Side-chain changes in a minibinder directed at a DUF1579 protein

The target was a DUF1579 domain-containing protein from Flavobacteriales.

Target sequence: MLFALPAFGQSIQQEKMQELSFLIGNWEGVSKSYKQGVVEKQVPAFTQISYKLDQSIITLDLQSESLQLHTVFYFDEKTNSYSYNPFYKTGSGSYKAEFIEGKLIVSPSETKRFIFTSSPEGDFIEYGENLVDGVWVKYFEDVFNRVEE

Starting minibinder sequence: SSERPMTMEDVYERIRRFERSIEQFKRTARAAEGRAMLEMALRYFERRFERFEEDVLEEAEESGLDLEEVRELLDELAEKVEAARAELLAQ

The predicted pose of the binder on its target:
Amino acid sequence: MLFALPAFGQSIQQEKMQELSFLIGNWEGVSKSYKQGVVEKQVPAFTQISYKLDQSIITLDLQSESLQLHTVFYFDEKTNSYSYNPFYKTGSGSYKAEFIEGKLIVSPSETKRFIFTSSPEGDFIEYGENLVDGVWVKYFEDVFNRVEE
Amino acid sequence: SSERPMTMEDVYERIRRFERSIEQFKRTARAAEGRAMLEMALRYFERRFERFEEDVLEEAEESGLDLEEVRELLDELAEKVEAARAELLAQ
């Protein structure tokens, strides 16, 4: 029986982070927030997402009127899952994430989640949901188009 | 890697790609719901354009291109960036 050949010089972190390659790029988009099912606000947003540390982690920088954010993504061997680590001007977090069927699902709590996915058109989409009375309810959606440099 | 020198045809292609991104940016910037948000978006895009200019000029110099000619093309592109700014601010 033949083993699948490992990529020589590639770690498990590098391998797992390559699954998130749809995020990599310079992006611009529109961030929409919802209140009671209605778009409450929409703003332009700009994000730069790149590999760091020899492709073993991803960093994301986001700028918008309503939010400035630096996030680190890495793969945690101990939990066999991704970790999403946002840094705000006023604080930080560390949340478990799983990549399932083309979606990176970040779980800040049992009642809140962020989903990163690609569209058929090659954009990337991030949306957030709160669990309200047993139903996941969207409270924001960012649609990002890749910027050519 | 393929380290062939950049040609003037390559400069034109990169400029055409950037021109398409101006139209993309205009669509994004129209989401701004006020002057302050629009100005933030414009500052971001103008910094991106400045970096683009620096990168093209640096690569052109390394490739032995006529920098005066490249600068003239970048100046023409800059006029389009300024026109986009003016259009958005008139909304």

All structures and binding outcomes described here were predicted from models of the complex rather than measured.

1. The first variant introduced p.Met40Leu into the starting design, which served as the incumbent, or best design so far. Met40, in the binder's second helix, lay against target Phe46 and Ser64. Given this change, the variant was expected to fall short of the incumbent in binding. It could not be placed reliably on the target, perhaps because branched leucine lacked methionine's reach.

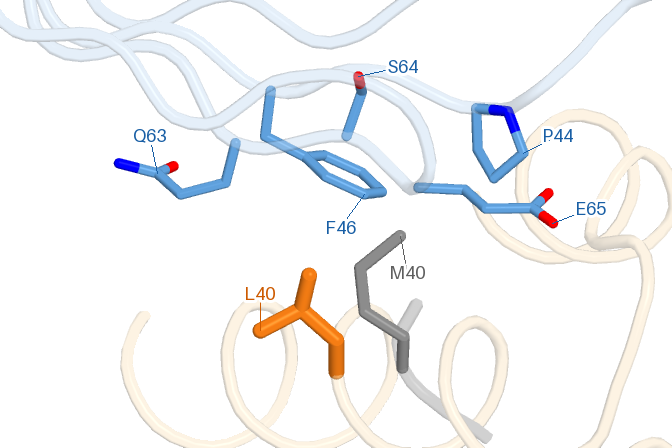
The p.Met40Leu site near target Phe46, Ser64 and Glu65, with the old side chain gray, the new one orange and target residues blue. Only one of the repeated predictions is pictured each time, with dashes for its possible hydrogen bonds; the discussion ignores those that don't recur across predictions.

2. The changes p.Gln24Leu and p.Phe25Gln fell in the first helix. Gln24 touched target Glu28 and hydrogen-bonded to the backbone of Asn145 and Arg146, while Phe25 contacted target Glu28 and Phe46. The pair was judged a loss for predicted binding. No dependable binding mode emerged, and the removal of either the amide or the ring could have been responsible.

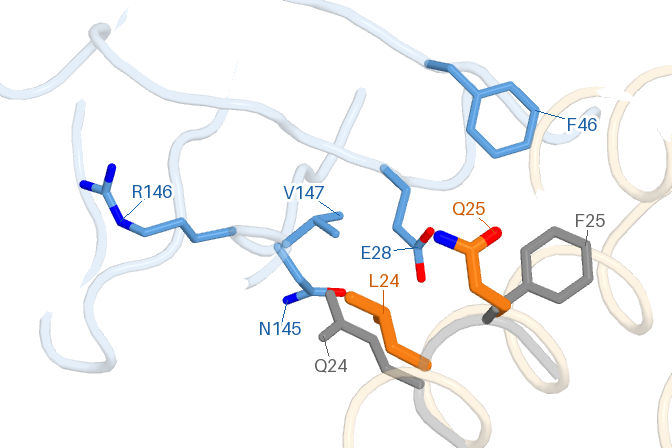
The p.Gln24Leu and p.Phe25Gln changes, overlaid on the earlier pose beside target Glu28, Phe46, Asn145 and Arg146.

3. The change p.Tyr44Leu replaced a second-helix ring that rested on target Phe46. Taken alone, the variant was predicted to bind less tightly than the incumbent. Its position on the target was uncertain, suggesting that an aliphatic side chain substituted poorly for the aromatic pairing.

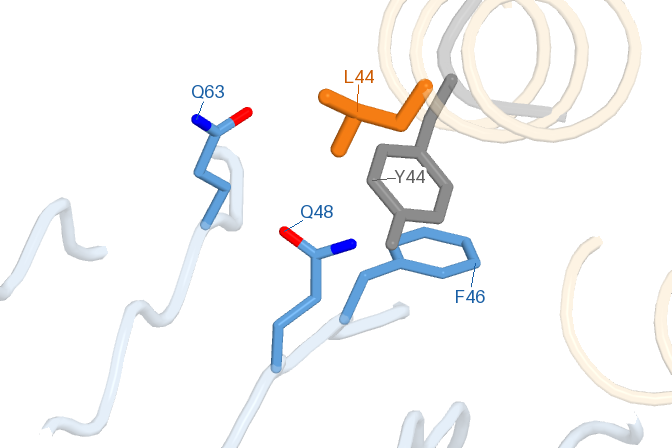
The p.Tyr44Leu site with target Phe46, Gln48 and Gln63.

4. In the first helix, p.Ala31Val enlarged a residue touching target Val30. Its effect was to boost predicted binding greatly, and the variant became the incumbent. Valine kept that contact and also reached target Val43 and Pro44, plausibly covering more of this nonpolar patch.

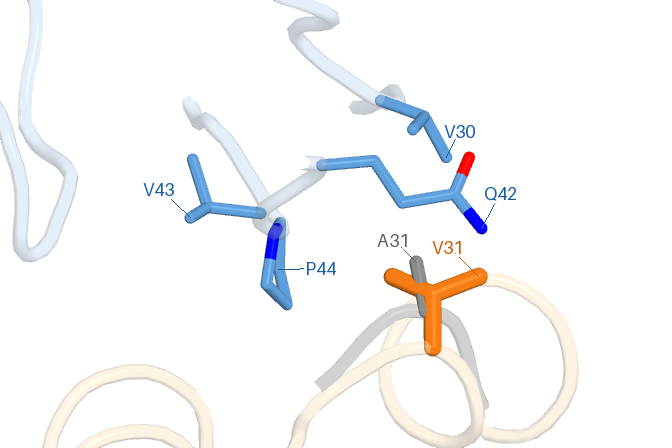
The p.Ala31Val site with target Val30, Val43 and Pro44.

5. The change p.Glu33Gln neutralized a binder loop residue that had no persistent target partner. With it, the variant was expected roughly to equal the incumbent, which was retained. Glutamine likewise found no partner, so the charge apparently mattered little here.

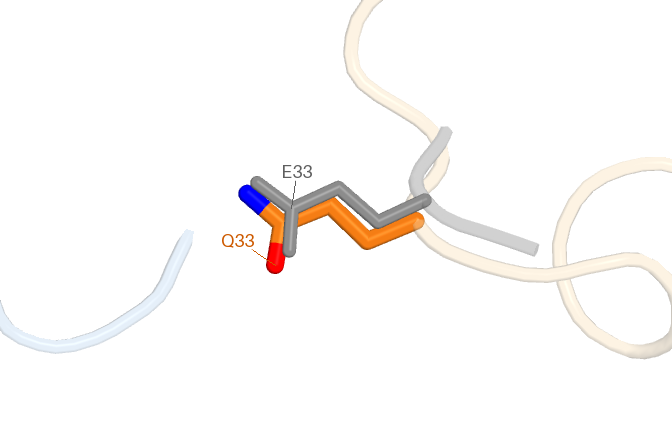
The p.Glu33Gln site, with no target residue near enough to draw.

6. The change p.Phe25Leu removed the ring lying against target Phe46, at a residue whose backbone hydrogen-bonded to target Glu28. It ranked as a heavy loss for predicted binding. The model gave no trustworthy placement. Since leucine preserved hydrophobicity, the ring's size and flat face were probably what counted.

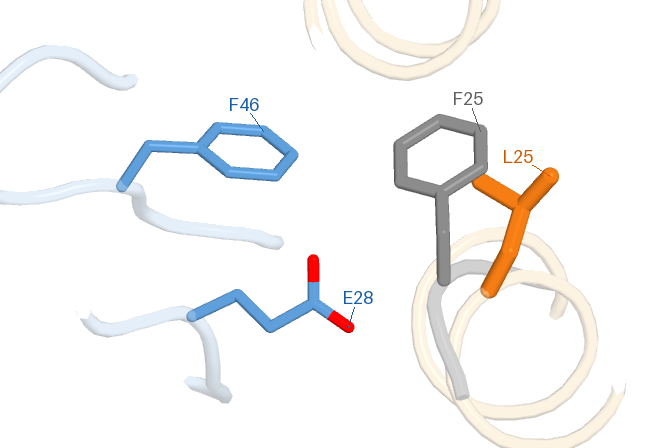
The p.Phe25Leu site with target Glu28 and Phe46.

7. The change p.Met40Phe put a ring where methionine met target Phe46 and Ser64. On its own, it was predicted to tighten binding, and the variant became the incumbent. Phe40 lay across target Gln63, Ser64 and Glu65, and binder Tyr44 gained a hydrogen bond to target Gln48, although binder Thr28 and Val31 lost contact with target Phe46 and Val43, respectively. A broad ring seemed to suit this stretch, since even polar residues offer carbon atoms for packing.

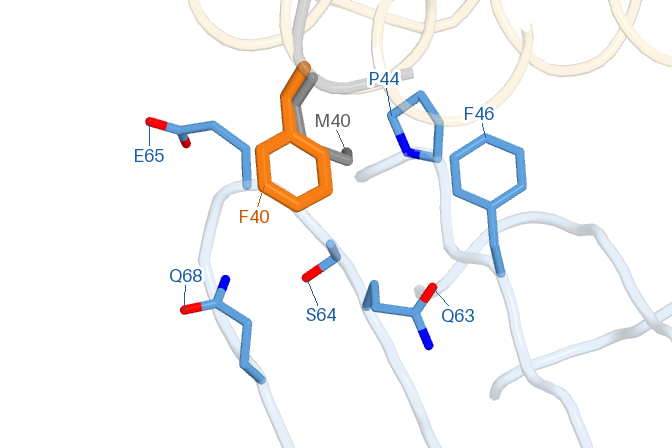
The p.Met40Phe site with target Phe46, Gln63, Ser64 and Glu65.

8. The change p.Phe40Ser exchanged the ring spanning target Gln63 to Glu65 for a small polar group. What it did was reduce predicted binding. Serine only grazed target Gln63 and Glu65, and renewed contact between binder Val31 and target Val43 apparently did not make up for the lost coverage.

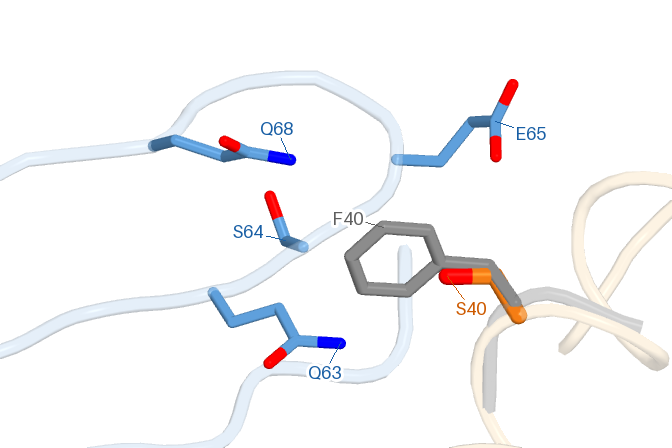
The p.Phe40Ser site with target Gln63, Ser64 and Glu65.

9. This variant combined p.Arg17Gly and p.Phe25Leu in the first helix. Arg17 hydrogen-bonded to the backbone of target Glu149, and Phe25 adjoined target Phe46. Given both changes, the variant was expected to fall far short of the incumbent. No reliable complex was obtained. Leu25 had been similarly damaging alone, so the cost of glycine, which tends to destabilize helices, remained unknown.

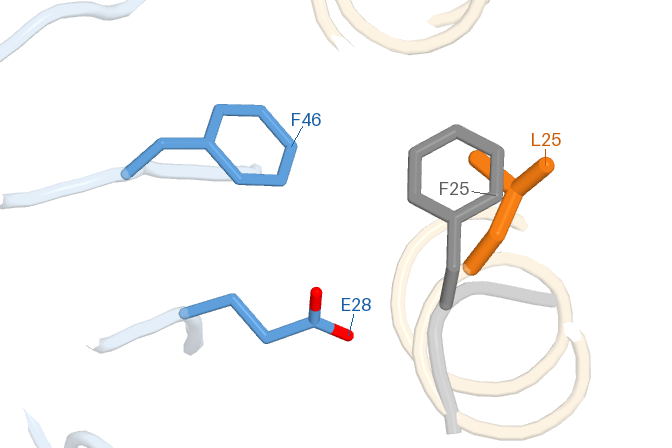
The p.Phe25Leu change, overlaid on the earlier pose beside target Glu28 and Phe46.

10. The changes p.Arg20Gln and p.Phe40Asn replaced a first-helix arginine, salt-bridged to target Glu148, and the ring over target Gln63 to Glu65. They were judged a setback for predicted binding. Gln20 had no lasting partner, Asn40 merely brushed the ring's former neighbors, and binder Tyr44 lost its hydrogen bond to target Gln48. Lost charge and lost bulk may both have contributed.

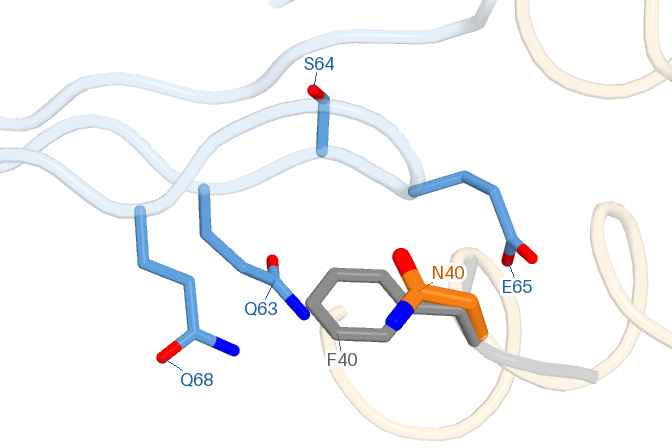
The p.Phe40Asn site with target Gln63, Ser64 and Glu65.

11. The changes p.Arg20Lys and p.Phe40Tyr conservatively altered the same residues, which met target Glu148 and Gln63 to Glu65, respectively. Taken together, they were predicted to make binding less tight. Tyr40 kept the ring's contacts and binder Val31 regained target Val43, but Lys20 did not sustain the salt bridge. Arginine's longer reach may have mattered, although a penalty from the tyrosine hydroxyl could not be excluded.

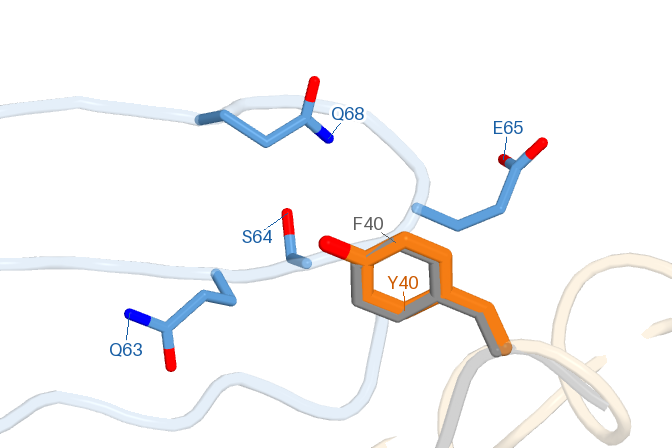
The p.Phe40Tyr site with target Gln63, Ser64 and Glu65.

12. The change p.Tyr44Arg replaced a residue that leaned on target Phe46 and hydrogen-bonded to Asn26 and Gln48. Its effect was to reduce predicted binding sharply. Arg44 still touched target Phe46 and bonded to Gln48 and Gln63, while contacts elsewhere were both gained and lost, with binder Phe40 leaving target Glu65. These shifts did not readily explain so large a decline, though a flexible, charged chain may have fitted less well than a ring.

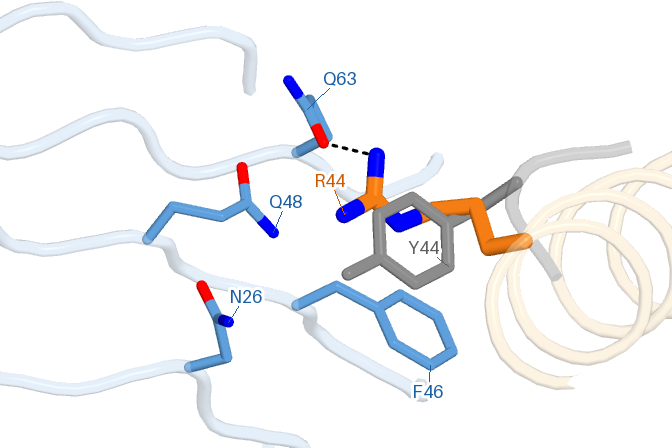
The p.Tyr44Arg site with target Asn26, Phe46, Gln48 and Gln63.

13. This variant paired p.Gln24Leu with p.Phe40Val, at residues contacting target Glu28 and Gln63 to Glu65, respectively. With both, it was expected to bind far more weakly than the incumbent. Leu24 shifted to target Asn145, and Val40 reached only target Ser64. Despite added packing elsewhere, binder Thr28 and Tyr44 lost their hydrogen bonds to target Glu28 and Gln48, suggesting a disturbed fit attributable to neither change individually.

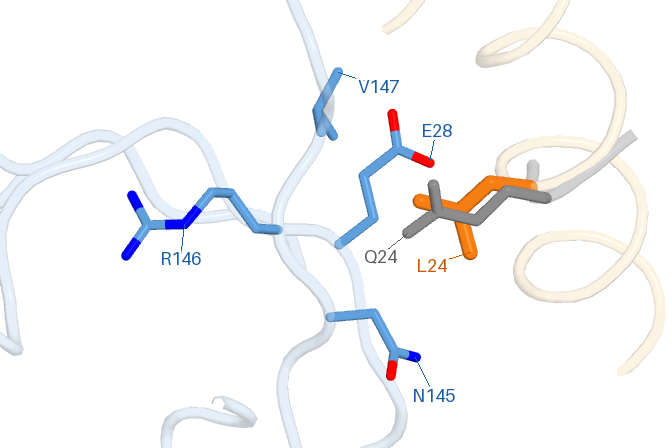
The p.Gln24Leu site with target Glu28, Asn145 and Arg146.

14. The adjacent changes p.Phe40Leu and p.Ala41Leu altered the ring over target Gln63 to Glu65 and an alanine against target Phe46. The pair ranked as a major loss for predicted binding, and the binder's placement was unresolved. Leu40 had already fared poorly alone, and Leu41 may additionally have crowded target Phe46.

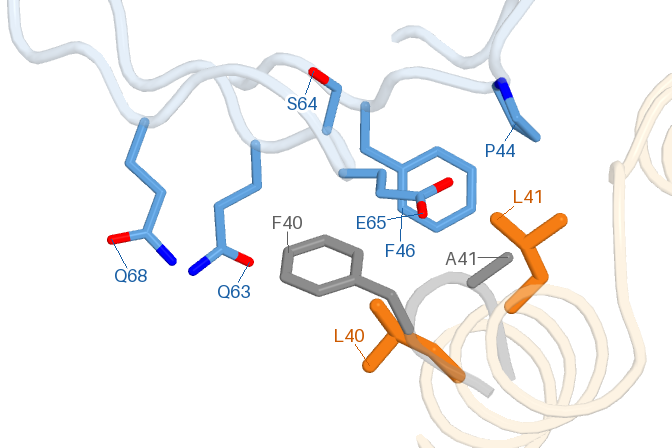
The p.Phe40Leu and p.Ala41Leu sites with target Pro44, Phe46, Gln63 and Glu65.

15. The loop change p.Glu33Gln returned alongside p.Phe52Trp in the second helix. Neither original residue consistently touched the target. Taken together, the changes were predicted to tighten binding, and both entered the incumbent. Gln33 remained unengaged, and Trp52 just skimmed target Glu149. The earlier neutrality of Gln33 pointed tentatively to tryptophan, but the contacts offered little explanation.

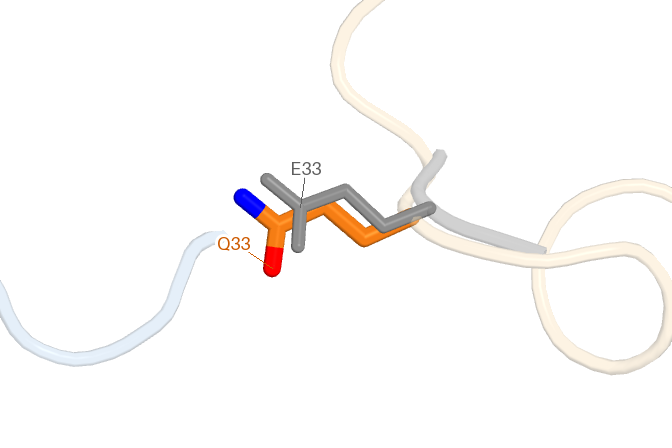
The p.Glu33Gln site, again without a target residue close enough to show.

16. The changes p.Val31Ala and p.Met37Ala shortened two side chains. Val31 touched target Val30, Gln42 and Pro44, while Met37, in the second helix, touched target Val43, Pro44 and Glu65. Their joint effect was to boost predicted binding, and the variant became the incumbent. Ala31 retained target Val30 and formed a backbone hydrogen bond to Gln42, while Ala37 retained target Val43. Binder Gln33 now lay against target Gln42, with hydrogen bonds that included a backbone-to-backbone pairing. Reduced bulk may have let the loop approach this strand, so valine's earlier advantage seemed to depend on its surroundings.

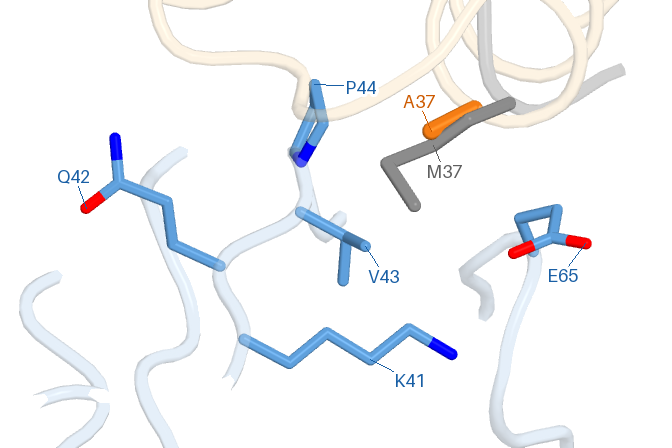
The p.Met37Ala site with target Gln42, Val43, Pro44 and Glu65.

17. This variant combined p.Gln33Glu and p.Arg47Lys. Gln33 contacted target Lys41 and bonded to the backbone of Gln42, whereas Arg47, in the second helix, had no regular partner. Given these changes, the variant was expected approximately to match the incumbent, which stayed in place. Glu33 kept its packing and a hydrogen bond at target Gln42, and Lys47 remained unengaged. The backbone pairing, the target Lys41 contact and binder Ala37's contact with target Val43 disappeared at little apparent cost.

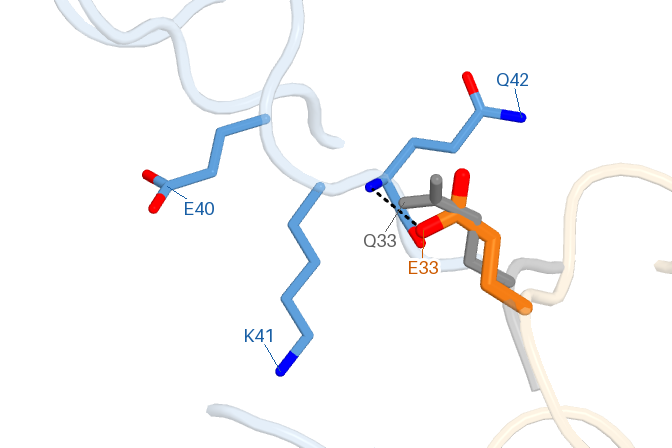
The p.Gln33Glu site with target Glu40, Lys41 and Gln42.

18. The changes p.Gln33Ser and p.Tyr44Arg affected the loop residue at target Lys41 and Gln42 and the tyrosine meeting target Phe46, Gln48 and Gln63. They were judged a loss for predicted binding. Ser33 preserved the loop's hydrogen bonds. Arg44 kept target Phe46 and bonded to Gln63 instead of Gln48, while binder Phe40 took over from Phe25 in touching target Phe46. Its earlier result made arginine the likelier cause.

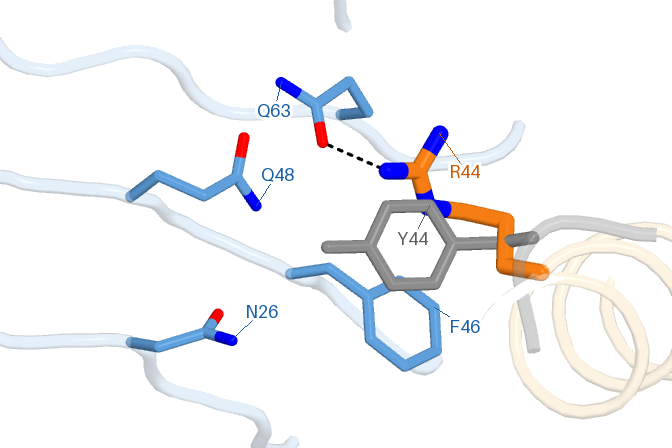
The p.Tyr44Arg site with target Phe46, Gln48 and Gln63.

19. The changes p.Phe40Trp and p.Tyr44Lys replaced the second-helix rings that together covered target Phe46, Gln48 and Gln63 to Glu65. In combination, they were predicted to make binding far less tight. Trp40 added target Phe46 to its contacts, but Lys44 retained only that residue, and binder Ala36 and Ala37 lost target Glu65 and Val43, respectively. Losing tyrosine probably hurt again, and tryptophan may also have displaced the helix.

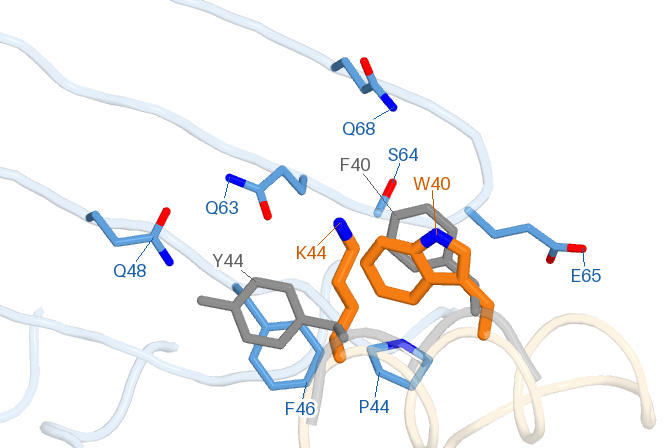
The p.Phe40Trp and p.Tyr44Lys sites with target Phe46, Gln48, Gln63 and Glu65.

The best design overall was variant 16, which carried p.Glu33Gln, p.Met37Ala, p.Met40Phe and p.Phe52Trp, with Ala31 restored. Its interface was modelled with confidence, and its predicted binding far surpassed that of the starting design.

Final sequence: SSERPMTMEDVYERIRRFERSIEQFKRTARAAQGRAALEFALRYFERRFERWEEDVLEEAEESGLDLEEVRELLDELAEKVEAARAELLAQ

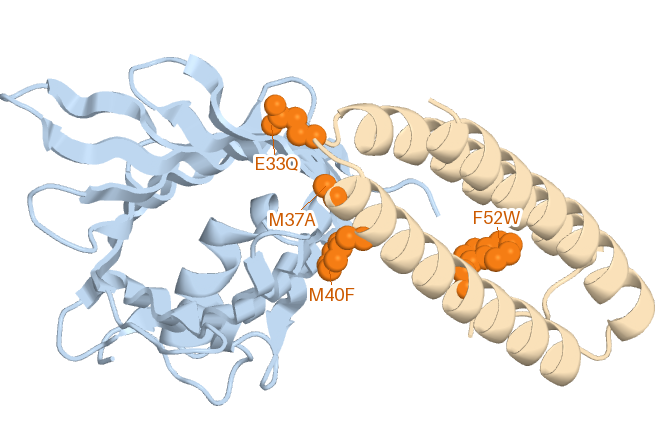
The final complex, with the target pale blue, the binder pale orange and side chains differing from the start shown as orange spheres.

The predictions favored an aromatic core on the binder: Phe25 and Tyr44 against target Phe46, with the tyrosine also bonding to target Gln48, and Phe40 across target Gln63 to Glu65. Nearby, they favored a small Ala41 and the combination of Ala31 and Ala37, which accompanied the loop's engagement of target Gln42. Binder position 33 tolerated glutamine or glutamate, and Trp52 was a possible but unexplained benefit.

On the polar side, the favored designs kept binder Arg20 paired with target Glu148, and Gln24, Thr28 and Arg48 around target Glu28, although none was changed in isolation. The predictions argued against leucine at binder positions 25, 40 and 44, a small residue at 40, and a positively charged replacement for Tyr44.